The binder covered a patch of short strands and connecting loops, with hydrophobic side chains lying among mostly acidic charged ones, on a bacterial flagellar hook protein FlgE/F/G-like D1 domain-containing protein. All structures and binding effects described here came from computation, and none was measured.

Target sequence: MYSMQGIVRKSICNATNQFEKLGYVGNNLANMNTRGYKSVNFEQMLKEDGYITGAVRSDYKQGSIQITSNPYDVAISGVGFIPVVSPEGEVAYTRDGSFKQGKDGYLVTNDDWIVGEGIKIPTNCYKFEIKPNGEVFSYDAADTEPKKLGTIPLVRFASQENLEQAGMNKLVPTEDSGEPELVKDHECFCQNNLENSNTNIYSSVSDMLRLNASMLASMRMMKVVDDMYNKAINIRE

Starting nanobody (VHH): QLQLVESGGGLVQAGGSMRLSCAASRNDGIYYYGWHRQAPGKQRELVAKIGVVTTEYADSVKGRFTISRDNTKNTVYLQMNSLKVEDTAVYYCAAYIPRKDETYWGQGTQVTVSS

Computed backbone of the complex, before any changes:
């Protein structure tokens, strides 16, 4: 049997924990239209003493793949990330394959990070082709032989759940994630496609409603216990 | 500007091992590090190259030399095992920045393999 003070402390702890989880659910919903976004979950656990604790865990399940009309778009079907390099030399990794031709002719992200180790698109490119293995070709005209421009690398990490978000839909490795490893002999790239966020809007909205109700229930419990305590003090006199 | 400083060269007997280090003063846009060597009277040749996730080796050093990089220290290493007399050369560190189309070179370090 729990004391009234123990019930209040557990109610405060549970309310605080629900508020934290609500923040993570909200961030996932804010990114539901972000290409290649992987949701970040706050997983709650009930301890034997009745207190709730939580752990943050990234969800790297494949998002849906959407066909686009843009030849510079590429989706990854399966496990892996595309390395990108900033103008300042920072290396990051992305699932967002919404690429474009930069002003200098290089294949770049929307914020001007070079894709892979540099793919320069010629000025007279009639057709731009990305093979499933990542090899990139250009054609000068419909009846010409393709020129190989390079290869978009695919990398993976030993512990991808430990990758750190670096903004603009990019990830960076940590000590716990391991180093990037080149994936050889793959057929994972899909040109003219983009990967959608893996955030489930229905479950996220349902979670928000449940968390809000649970938080309100915890606050009501704290008020009931407080009212009972005040009545007990007044009766004693 | 970007400076590359090699260290670790010297004299070693055939069959021995040596590790070269190259420290970069900055990491602004460096995609590749490479080790090149120039023996007396010969052209400078690529020995090993390391990119973001790829490595390449000259055929003459495959299985004997290993290139690695430590991005936290802006340092690239060349581990040379089973050294031969023909490996005697000045070894140069290089860094390549693609959008500037520029290659930066170190001053070189002498490696001499005696029989």
């Amino acid at each position: 049997m729990y004391s009234m003070q123990g019930i209040v402390r557990k109610s405060i702890c549970n309310a605080t924990n629900q508020f934290e989880k609500l923040g993570y659910v909200g961030n996932n919903l804010a990114n539901m239209n972000t290409r290649g976004y992987k949701s970040v979950n706050f997983e709650q656990m009930l301890k034997e003493d009745g207190y709730i604790t939580g752990a943050v865990r990234s969800d790297y399940k494949q998002g849906s793949i959407q066909i686009t009309s843009n030849p510079y778009d590429v989706a990854i079907s399966g496990v892996g990330f595309i390395p990108v390099v900033s103008p300042e030399g920072e290396v990051a990794y992305t699932r967002d394959g919404s690429f474009k031709q930069g002003k200098d002719g290089y294949l770049v992200t929307n914020d001007d990070w070079i894709v892979g180790e540099g793919i320069k698109i010629p000025t007279n490119c009639y057709k731009f082709e990305i093979k499933p293995n990542g090899e990139v070709f250009s054609y000068d005209a419909a009846d010409t032989e393709p020129k190989k421009l390079g290869t978009i690398p695919l990398v993976r990490f030993a512990s991808q759940e430990n990758l750190e978000q670096a903004g603009m839909n990019k990830l960076v490795p940590t000590e716990d994630s391991g180093e990037p490893e080149l994936v050889k002999d793959h057929e994972c790239f899909c040109q003219n496609n983009l990967e959608n966020s893996n955030t489930n809007i229905y479950s996220s909205v349902s979670d928000m409603l449940r968390l809000n109700a649970s938080m309100l229930a915890s606050m009501r419990m704290m008020k009931v216990v407080d009212d009972m305590y005040n009545k007990a003090i007044n009766i004693r006199e | 500007q970007l400076q590359l400083v090699e260290s670790g060269g010297g004299l070693v007997q055939a069959g021995g091992s040596m590790r070269l280090s190259c420290a970069a003063s900055r990491n602004d846009g460096i995609y590749y590090y490479g080790w090149h060597r120039q023996a007396p009277g010969k052209q400078r040749e690529l020995v090993a190259k390391i990119g973001v996730v790829t490595t390449e080796y000259a055929d003459s050093v495959k299985g004997r030399f290993t290139i690695s990089r430590d991005n936290t220290k802006n340092t690239v290493y060349l581990q040379m095992n089973s050294l031969k007399v023909e490996d005697t050369a000045v070894y140069y560190c290089a860094a390549y920045i693609p959008r500037k189309d520029e290659t930066y070179w170190g001053q070189g370090t002498q490696v001499t393999v005696s029989s």

Numbering runs sequentially along each chain and does not follow an antibody scheme. Each mutant was made from, and compared with, the best design up to that point, called the parent sequence.

The first mutant combined Asp28Arg in CDR1 with Val52Asn in CDR2 and ranked worse. Binder Asp28 had no consistent partner, whereas Val52 rested against target Val85, Val91 and Glu117, with a backbone hydrogen bond to Glu117. The mutant could not be placed reliably. A polar amide may have suited those valines poorly, but the two mutations were not tested separately.

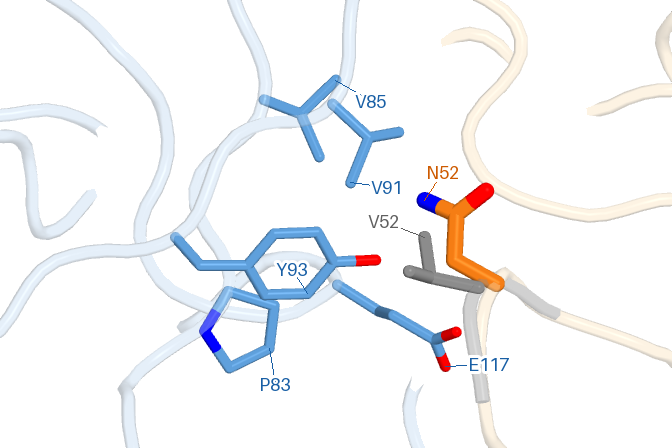
Val52Asn near target Val85, Val91 and Glu117, with the old side chain in gray, the new one in orange and target residues in blue. Here and below, any dashes link polar atoms that lie close in one sampled model; a bond that most other predictions lack is treated as absent in the text.

Tyr96Phe, in CDR3, left the ranking about the same. Neither ring made steady contact with the target, so the hydroxyl apparently mattered little in this pose. The parent sequence kept its tyrosine.

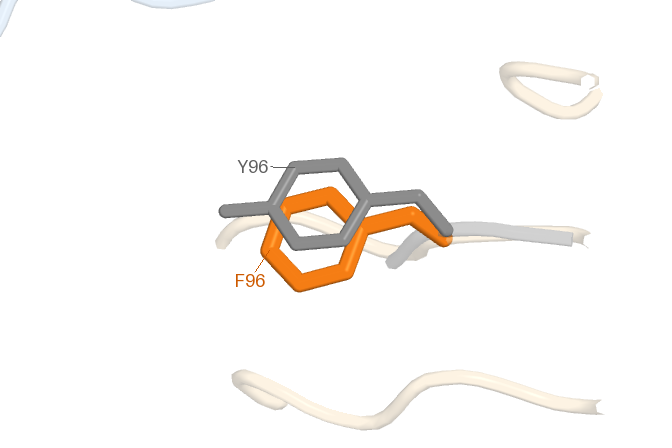
Tyr96Phe, with no target residue close enough to be drawn.

Arg99Tyr, also in CDR3, made the nanobody less likely to bind, by the model. The arginine had formed salt bridges with target Asp104 and Asp112, hydrogen-bonded to the Asp112 backbone and leaned on Ile114. No dependable pose emerged with tyrosine, suggesting that it could not make up for those interactions in the starting sequence.

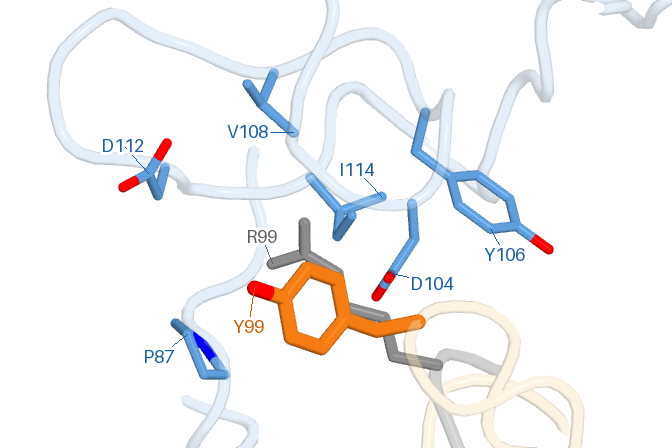
Arg99Tyr beside target Asp104, Asp112 and Ile114.

Thr54Arg in CDR2 was a predicted loss. The threonine had hydrogen-bonded to target Glu117, and the mutant's placement was uncertain. Arginine can pair with glutamate, but it was probably too long for a spot where a short polar group already reached.

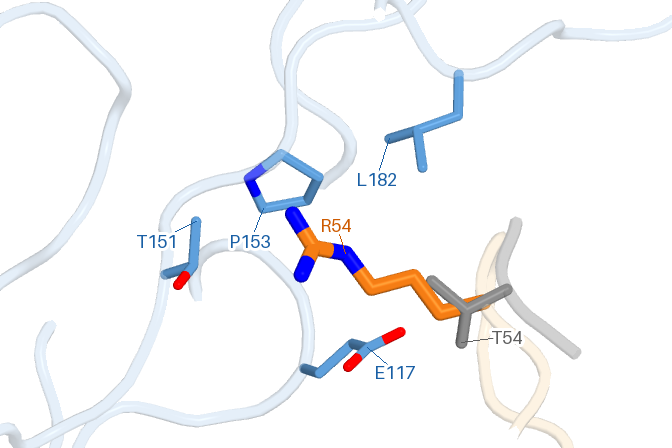
Thr54Arg with target Glu117, Pro153 and Leu182.

Arg99Leu gave a far poorer predicted binder. Leucine could in principle have packed against target Ile114, but it had no way to reproduce the arginine's bonds to the aspartates. With no trustworthy complex to inspect, the size of the drop remained unexplained.

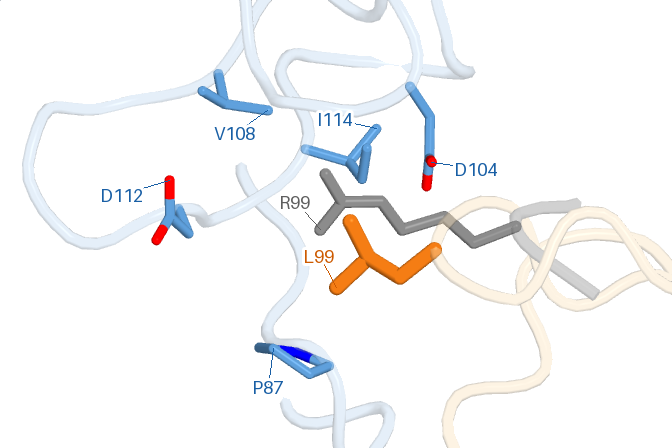
Arg99Leu near target Asp104, Asp112 and Ile114.

Tyr31Thr and Tyr32Arg, made together in CDR1, ranked better. Binder Tyr31 had lain against target Val85, Ile114 and Glu117; threonine gave up Ile114, kept the others and added a hydrogen bond to the Glu117 backbone. At binder position 32, a hydrogen bond to Glu117 became a salt bridge. Elsewhere, binder Asn27 gained packing with target Glu88 and Gly89, and binder Val52 with target Pro83. Better pairing around Glu117 was a plausible cause, though neither mutation could be credited alone. Both entered the parent sequence.

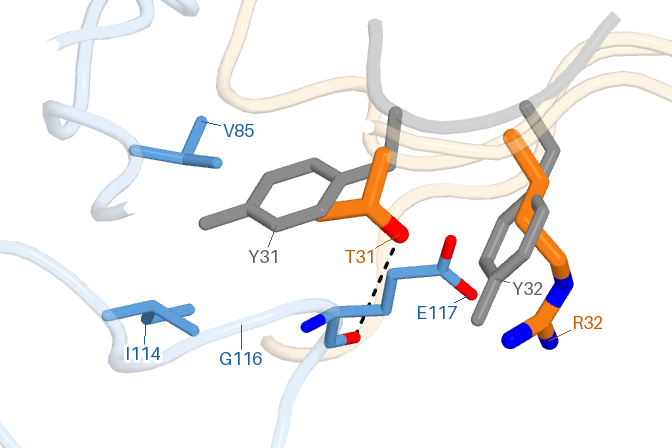
Tyr31Thr and Tyr32Arg with target Val85, Ile114 and Glu117.

On that background, Arg99Glu was less likely to bind, by the model. The arginine's salt bridges, hydrogen bond and packing disappeared, and glutamate only grazed target Pro87 and Asp104, probably repelled by the aspartates. A new hydrogen bond from binder Tyr96 to target Tyr106 and a salt bridge from binder Asp101 to target Lys120 evidently did not compensate.

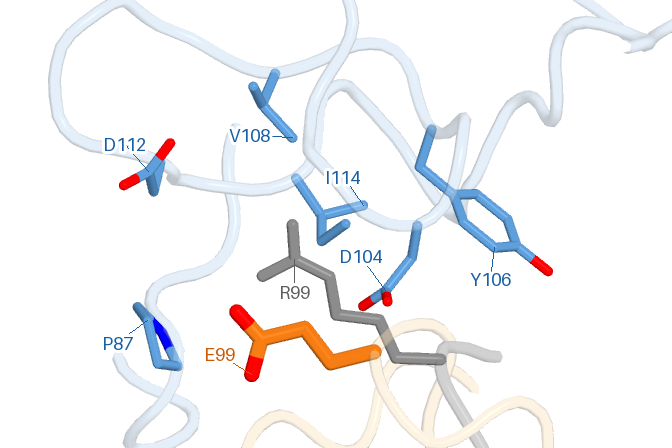
Arg99Glu among target Pro87, Asp104 and Asp112.

Asp28Ser with Pro98Tyr produced a large predicted loss. Binder Asp28 had merely brushed target Pro87, while Pro98 in CDR3 had packed against target Tyr106 and made a backbone hydrogen bond to it. The mutant had no convincing binding pose. Replacing a rigid proline with a bulky aromatic may have disturbed CDR3, although the serine could also have contributed.

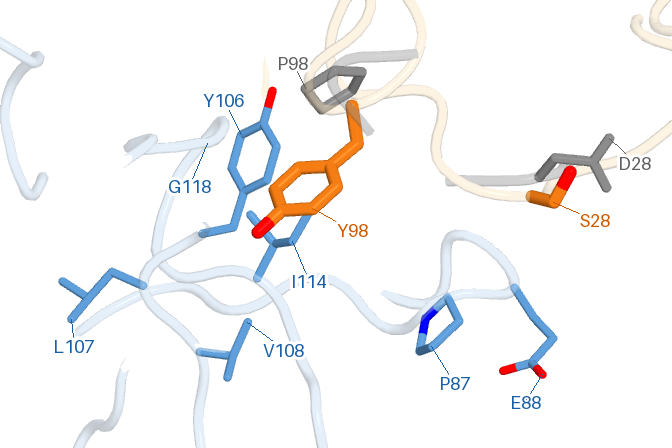
Pro98Tyr and Asp28Ser laid onto the parent sequence's pose, near target Pro87, Glu88, Tyr106 and Ile114.

Arg99Pro ranked about level with the parent sequence and was not carried forward. Proline retained the contact with target Ile114 but lost the bonds to the aspartates. Meanwhile binder Pro98 gained packing against target Ile114 and Gly118, and binder Tyr96 hydrogen-bonded to target Tyr106. These additions may have offset the loss, and a positive charge at position 99 appeared dispensable in this background.

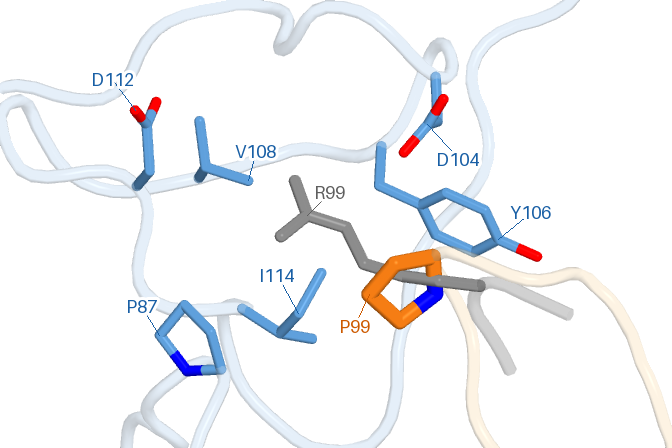
Arg99Pro with target Asp104, Tyr106, Asp112 and Ile114.

The CDR1 pair Asn27Glu and Gly29Arg ranked far worse. Binder Asn27 had sat against target Glu88 and Gly89, and binder Gly29 had shared a backbone-to-backbone hydrogen bond with target Pro87. The prediction did not settle on a reliable arrangement for the mutant. Repulsion from Glu88, crowding where glycine had allowed a close approach, or both could have been responsible.

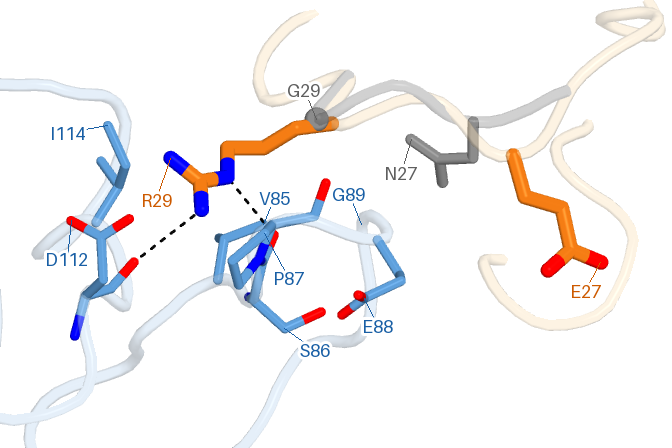
Gly29Arg and Asn27Glu alongside target Pro87, Glu88 and Gly89.

Arg99Tyr, now made in the parent sequence carrying Thr31 and Arg32, was a predicted gain. Tyrosine gave up the salt bridges but hydrogen-bonded to the backbone of target Val85, Asp112 and Ile114, and nestled against Ser86, Pro87 and Ile114. Binder Tyr96 and Asp101 gained hydrogen bonds to target Tyr106. Binder Pro98 lost its backbone bond to that residue while gaining contact with target Ile114, and binder Asn27 no longer packed against target Glu88.

The same mutation had ranked worse in the starting design, so the altered CDR1 presumably let the ring settle into this site. Tyr99 joined the parent sequence.

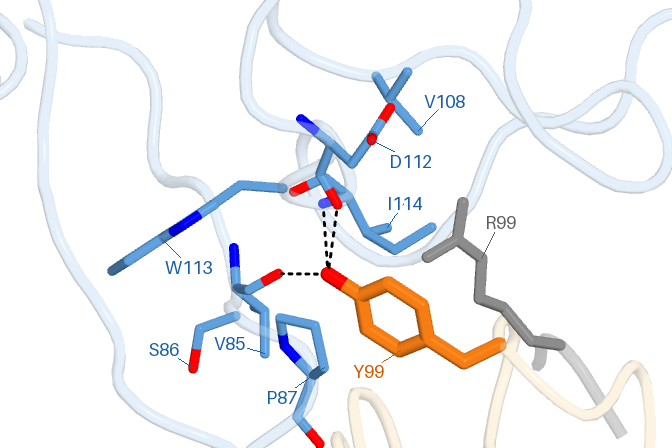
Arg99Tyr with target Val85, Ser86, Pro87, Asp112 and Ile114.

Tyr96Phe, repeated on this new background, gave a better predicted binder and was kept. By now binder Tyr96 both touched and hydrogen-bonded to target Tyr106. Phenylalanine preserved the packing without the bond, and binder Asp101 gained contact with target Asp104. The contacts did not clearly explain the improvement; perhaps the hydroxyl's bond had not repaid the cost of removing it from water.

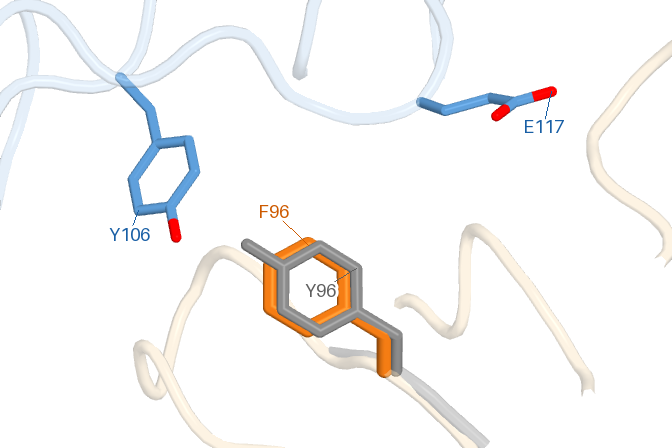
Tyr96Phe near target Tyr106 and Glu117.

With Asn27Tyr and Thr54Asn, the nanobody was far less likely to bind, by the model. Binder Asn27 had only skimmed target Pro87, Glu88 and Gly89, and tyrosine rested on Gly89. Binder Asn54 kept the hydrogen bond to target Glu117 but lost threonine's packing against Leu182. That hinted at a role for the threonine methyl group, though the cost could not be assigned to either mutation alone.

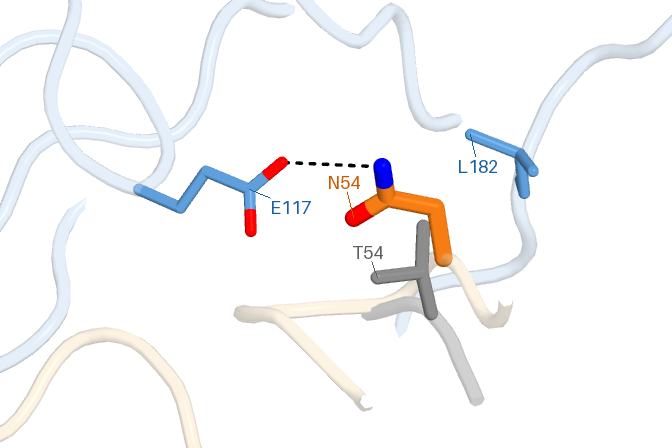
Thr54Asn with target Glu117 and Leu182.

Asp101Phe in CDR3 brought a large predicted loss. Despite lying near the like charge of target Asp104, the aspartate had packed against Asp104 and Tyr106, hydrogen-bonded to Tyr106 and formed a salt bridge with Lys120. Phenylalanine retained only the Tyr106 packing, and the salt bridge between binder Arg32 and target Glu117 also vanished. The polar network was apparently worth more than relief from the nearby repulsion.

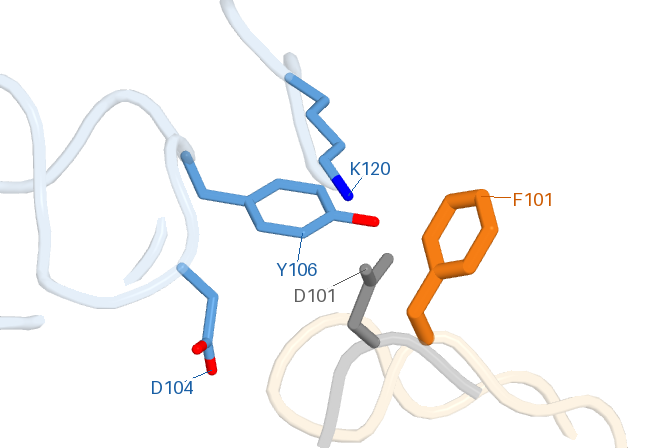
Asp101Phe among target Asp104, Tyr106 and Lys120.

The best design overall carried Tyr31Thr, Tyr32Arg, Tyr96Phe and Arg99Tyr. It ranked far better than the start, and its interface was predicted with confidence.

Final sequence: QLQLVESGGGLVQAGGSMRLSCAASRNDGITRYGWHRQAPGKQRELVAKIGVVTTEYADSVKGRFTISRDNTKNTVYLQMNSLKVEDTAVYYCAAFIPYKDETYWGQGTQVTVSS

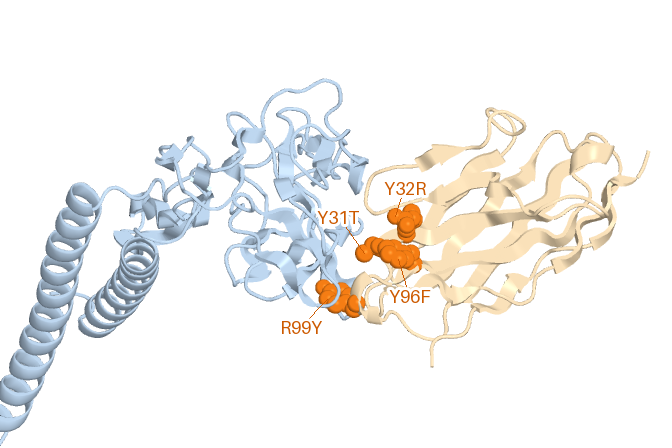
The whole final complex, with the target in pale blue, the binder in pale orange and side chains that differ from the start as orange spheres.

The predictions favored a binder that surrounded target Glu117 with complementary groups: Thr31 bonding to its backbone, Arg32 pairing with its charge, and a short Thr54 that also reached target Leu182. Binder Val52 and Val53 supplied small hydrophobic surfaces for target Val91, Pro153, Val155 and Pro180, while binder Gly29 lay backbone to backbone with target Pro87. In CDR3, they favored Phe96 and Pro98 against target Tyr106, Asp101 linking target Tyr106 and Lys120, and Tyr99 combining ring packing with hydrogen bonds to the target backbone. The aromatic mutations at 96 and 99 helped only once the earlier changes were present.

The choices to avoid, by the model, were arginine at binder position 54, leucine or glutamate at 99, and phenylalanine at 101. Paired mutations that replaced Gly29, Val52, Thr54 or Pro98 also ranked worse, which argued, with less certainty, for keeping those compact residues.